# Mutational analysis of a minibinder against a Micrococcales nucleotidyltransferase family protein

The binder covered a mixed surface on its target, a nucleotidyltransferase family protein from Micrococcales. Helices presented aromatic and acidic side chains, neighbouring strands added aspartates and small hydrophobic residues, and loops completed the site. All structures and outcomes described here were computed, and none was verified experimentally.

Target sequence: MTGISYDPERLREIGERYGVARLDVFGSASRGDGHSESDIDLLYEFKPGTRLGFAFFALEDELTELFGRPVDLVARDSVNEYIRPQVVLDARPLYAA

Starting binder sequence, 63 residues: NKKPMTLKQQRILRRRLREELERRPEYQENLDKYFQNFVQIGKDLFPNVLGDDIEKFVREIFQ

This is the structural model for those sequences.
Amino acid sequence: MTGISYDPERLREIGERYGVARLDVFGSASRGDGHSESDIDLLYEFKPGTRLGFAFFALEDELTELFGRPVDLVARDSVNEYIRPQVVLDARPLYAA
Amino acid sequence: NKKPMTLKQQRILRRRLREELERRPEYQENLDKYFQNFVQIGKDLFPNVLGDDIEKFVREIFQ
């Protein structure tokens, strides 16, 4: 709640619409850095069987509108050894279905 | 000698794939048919990145 301004009900509606199981925030937004105009980095998981195809980019757009800032989505299953230290250690829960 | 994708490379490829889908509407009608085309875009952009890592990333976008 604190730190990032958004409507939690809209977040739940978006998560349900797009079949999102979990969102965590990481990077500068999770650390509360003073450069709050940077993109919001989100780590995501979909519910089993969710397949968005092109609608993936509609999800990105709706989250950008919700937070009022550009959103970068990173799949939890796409985290490799180069990405892991920045993502997993910093990640903080934002949404869970 | 090839390496996993960095976070920056993932961001670049994601934006490039979005642009490609916007240019070629037929891709939206059958993403499975064109899946290897998307993977090849990533391989062309990042020849020093592991092909399996590129393929996994593209799959996670379009599952």

A script chose the mutations, all in the binder. Each design was built from, and compared with, the best design so far, termed the parent.

## 1. E60N

Binder E60, in helix 4, rested against target A75, close to the like charge of target D77. E60N was predicted to strengthen binding and was carried forward. The asparagine contacted target A75 and D77, hydrogen-bonded to S78 and made a backbone hydrogen bond with Y44. A neutral amide probably relieved repulsion while preserving polar interactions.

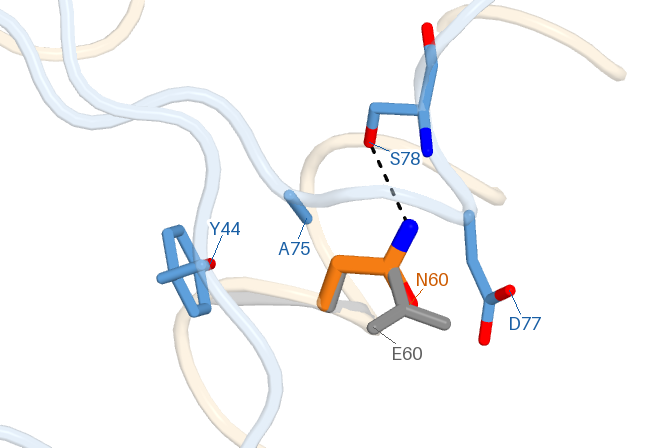
E60N beside target Y44, A75, D77 and S78, with the old side chain gray, the new one orange and target residues blue. Only one of the repeated predictions is pictured each time, with dashes for its possible hydrogen bonds; the text follows the consensus of the predictions, so the two can differ.

## 2. L50R

Binder L50, in a loop, had no lasting contact with the target. L50R left predicted binding essentially unchanged and was not retained. The arginine formed a salt bridge with target E81, but losses elsewhere, including the contact between binder R14 and target F56, may have offset it.

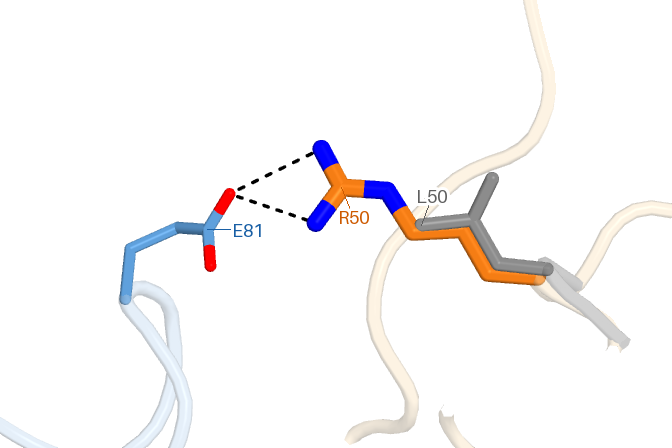
L50R near target E81.

## 3. R18F

Binder R18, in helix 1, lay against target F57 and formed salt bridges with target E60 and D61. The predicted effect of R18F was strongly negative. The phenylalanine met target F54 and F57, but aromatic contact apparently could not replace the lost charge pairing.

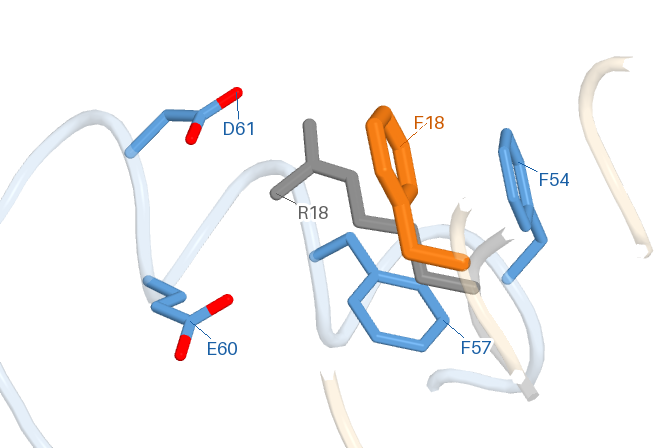
R18F with target F54, F57, E60 and D61.

## 4. R18A

The same arginine, spanning target F57, E60 and D61, was next shortened to alanine. This was predicted to weaken binding greatly. Contact with target F57 survived, and binder R14 picked up target E60. Since small and large replacements fared alike, the missing charge was a likelier cause than size.

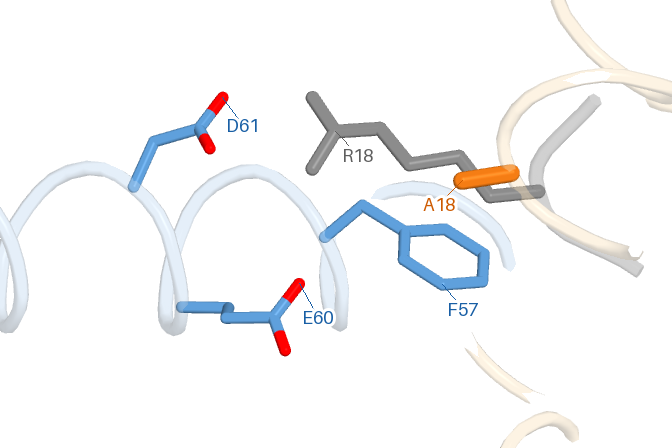
R18A with target F57, E60 and D61.

## 5. K3P+N60E

Binder K3, in the N-terminal loop, touched target Y82, while binder N60 engaged target Y44, A75, D77 and S78. Together, K3P+N60E were predicted to diminish binding sharply. The complex could not be modelled reliably. Restoring the glutamate may have revived repulsion, although the starting design had accommodated it, so the proline may also have contributed.

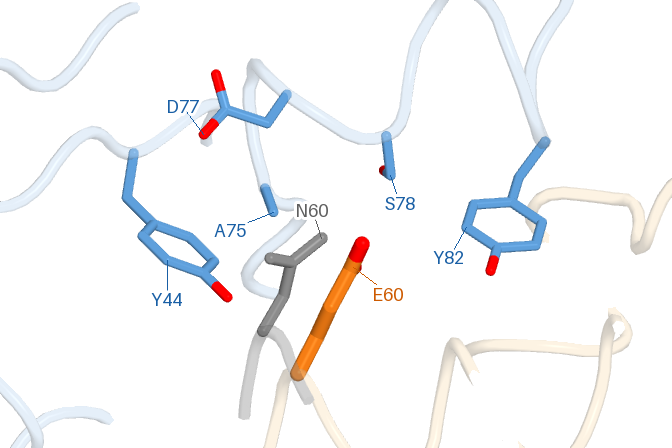
The N60E site, with target Y44, A75, D77, S78 and Y82.

## 6. L7V

Binder L7, in helix 1, nestled against target V74 and I83. L7V had a large negative predicted effect. The valine retained target I83 but exchanged V74 for D72. Its shorter side chain probably filled this hydrophobic patch less well, and its β-branching is less suited to a helix.

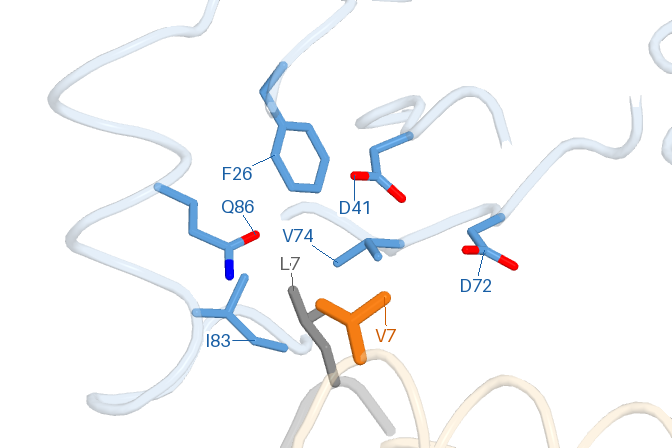
L7V among target F26, D41, D72, V74, I83 and Q86.

## 7. L21G

Binder L21, further along helix 1, leaned on target F54. L21G was predicted to boost binding, and this design became the parent. The glycine only grazed target F54, which now also met binder F62. Removing the leucine may have let other residues settle around the ring.

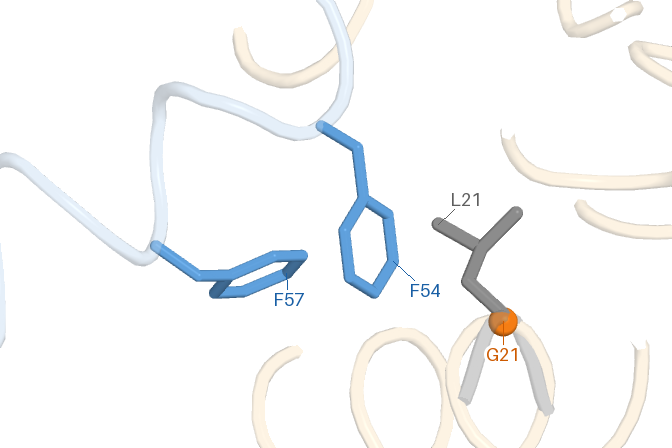
L21G beside target F54 and F57.

## 8. K3Y+R11L

Binder K3 contacted target Y82, and binder R11, in helix 1, formed salt bridges with target D41 and D72. The predicted effect of K3Y+R11L was markedly negative. The tyrosine scarcely reached target Y82, and the leucine touched target D72 without pairing with either aspartate. Lost charge complementarity was a plausible cause, but this design did not separate the mutations.

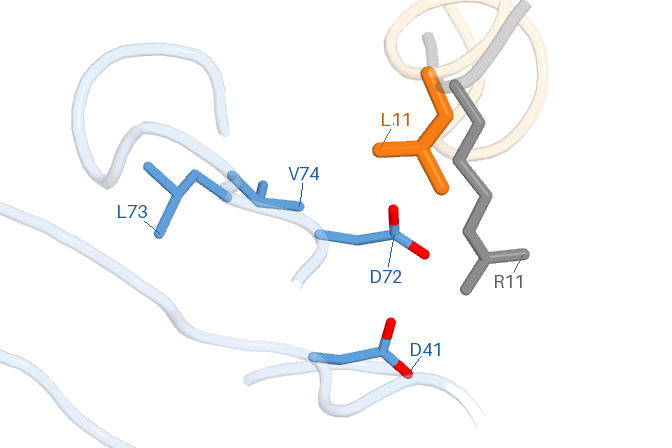
The R11L site, with target D41, D72, L73 and V74.

## 9. Q10M

Binder Q10, in helix 1, hydrogen-bonded to the backbone of target S78. With Q10M, predicted binding hardly moved, and the parent was kept. The methionine lay against target S78 and I83, while binder R11 lost target D41 and binder K56 lost target D77. New hydrophobic contact seemingly balanced these losses.

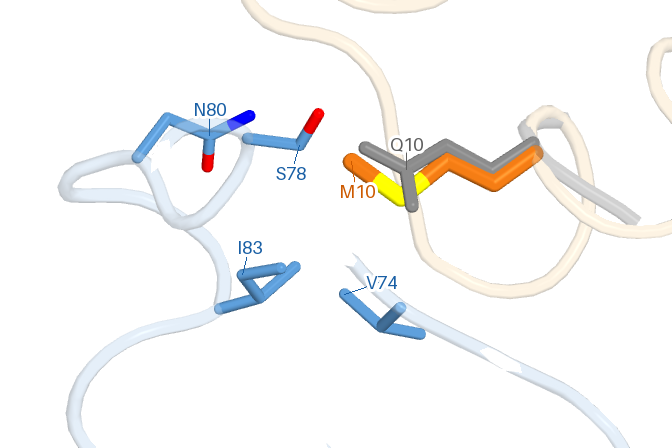
Q10M with target V74, S78, N80 and I83.

## 10. K3R

The loop lysine touching target Y82 was exchanged for arginine. The predicted effect was neutral, and the mutation was not adopted. The arginine hydrogen-bonded to target Y82, but such a bond near a chain end, probably exposed to water, may be worth little.

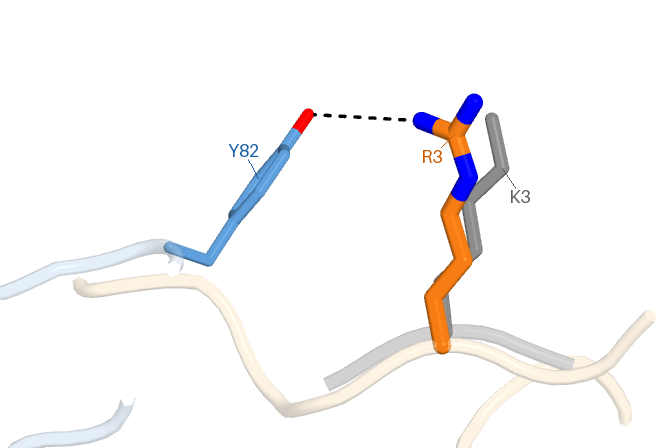
K3R beside target Y82.

## 11. I61F

Binder I61, in helix 4, sat against target F56 and F57. I61F was predicted to weaken binding substantially. The phenylalanine kept both partners, yet binder K3 lost target Y82, and binder P4 lost target N80 and E81. The larger ring may have shifted the binder, loosening its N-terminal loop.

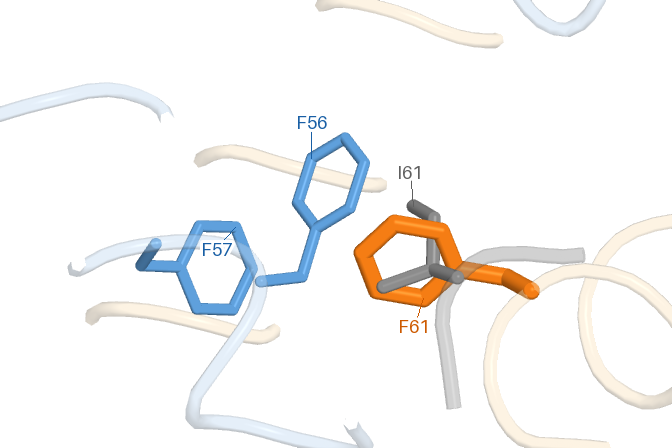
I61F against target F56 and F57.

## 12. Q10M+L31P

Binder Q10 bonded to the backbone of target S78, and binder L31, in helix 3, covered target G53. For Q10M+L31P the predicted effect was positive, and both mutations were carried forward. The methionine again met target S78 and I83. The proline contacted target F54, as did binder Y27 and F38, although binder E22 no longer did. Because Q10M alone had been neutral, the gain probably required the proline, which may have reshaped the binder around that ring.

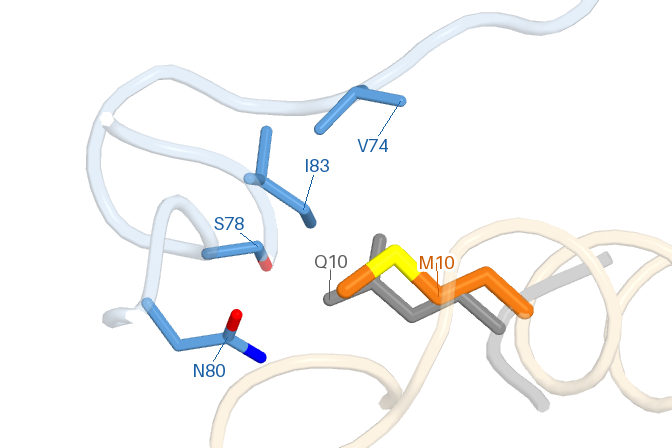
The Q10M site, with target V74, S78, N80 and I83.

## 13. K3Y

In the new parent, binder K3 only brushed target Y82. K3Y made no appreciable difference to predicted binding and was set aside. The tyrosine was similarly marginal. This tolerance pointed to R11L as the main liability in design 8, although the parents differed.

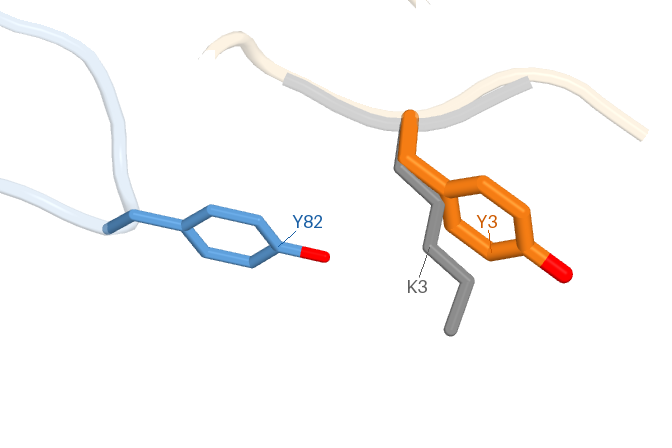
K3Y near target Y82.

## 14. L17V

Binder L17, in helix 1, made glancing contact with target F54 and F57. L17V was predicted to diminish binding. The valine contacted target F57, but binder Y27 lost target F54 and binder F62 lost target F57. The leucine may have helped position neighbouring side chains.

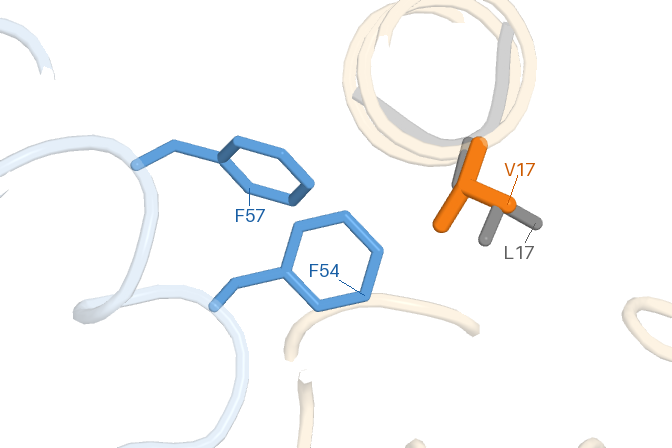
L17V with target F54 and F57.

## 15. R11E+R14F

Binder R11 paired with target D72. Binder R14, a helical turn away, formed salt bridges with target E60 and D72, contacted F56 and hydrogen-bonded to the L73 backbone. R11E+R14F was predicted to weaken binding severely. No dependable binding arrangement emerged. Removing both positive charges and adding a carboxylate probably conflicted with this acidic surface, though neither mutation was tested alone.

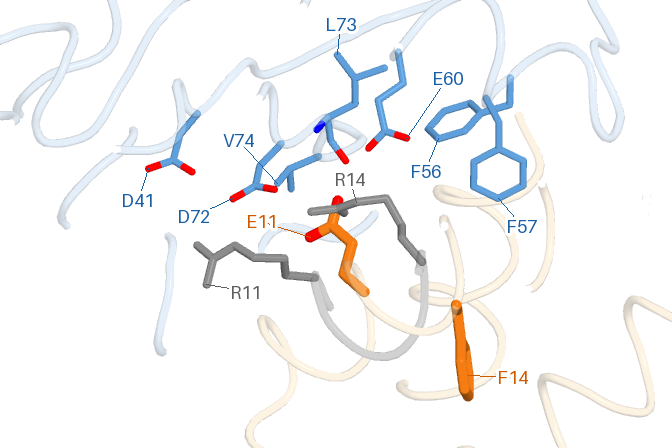
R11E+R14F overlaid on the parent's pose, with target D41, F56, F57, E60, D72, L73 and V74.

## 16. Q28L

Binder Q28, in helix 2, adjoined target F54. Replacing it with leucine had a negative predicted effect. The leucine contacted the same ring, so the contacts did not explain the result.

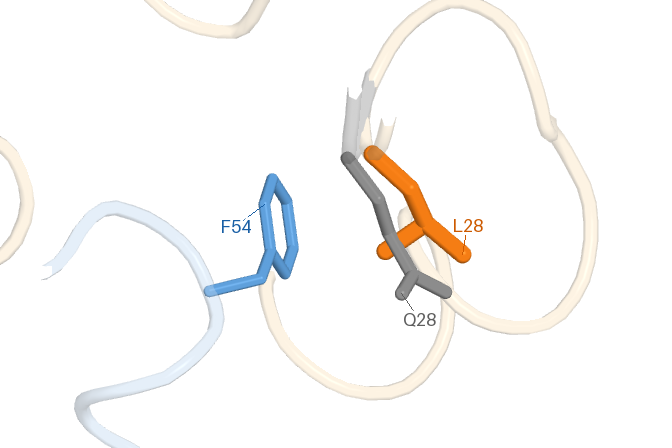
Q28L beside target F54.

## 17. R18V

Binder R18 still touched target F57 and paired with target E60 and D61. R18V was predicted to weaken binding. The valine kept target F57 but, like phenylalanine and alanine, could form no salt bridges, again suggesting that the charge mattered. Binder M10 also lost target S78, and binder R14 lost target F56.

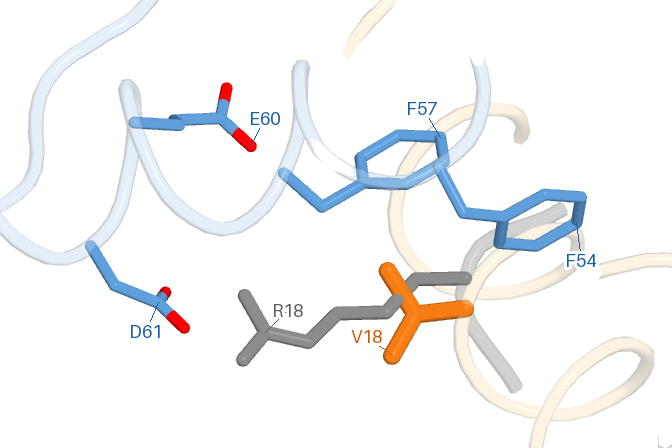
R18V with target F54, F57, E60 and D61.

## The best design and the preferences of the target

Design 12, carrying Q10M, L21G, L31P and E60N, was the best overall. It was predicted to bind far more strongly than the starting design, and its interface was modelled with confidence.

Final binder sequence: NKKPMTLKQMRILRRRLREEGERRPEYQENPDKYFQNFVQIGKDLFPNVLGDDIEKFVRNIFQ

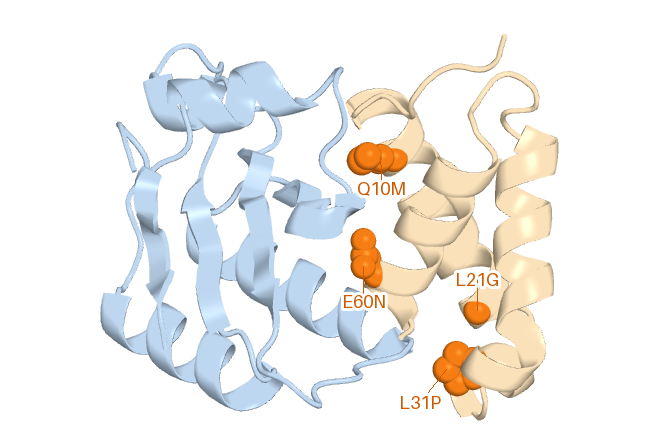
The final complex, with the target pale blue, the binder pale orange and side chains differing from the start as orange spheres.

The predictions favored arginines at binder positions 11, 14 and 18, facing target D72, E60 and D61. The evidence was clearest at position 18, where every uncharged replacement weakened predicted binding. Beside target D77, they favored neutral asparagine over glutamate at binder position 60.

Hydrophobic contacts appeared to depend on fit. The predictions favored leucine at binder position 7, near target I83, and isoleucine at position 61, against target F56. Around target F54 and F57, they favored binder L17, G21, Q28 and P31, the last tested only alongside M10. Binder positions 3 and 50 offered no predicted gain from added polar contacts.

The changes to avoid, on these predictions, were removing positive charge from helix 1, placing an acid beside target D77, shortening binder L7 or L17, and enlarging binder I61.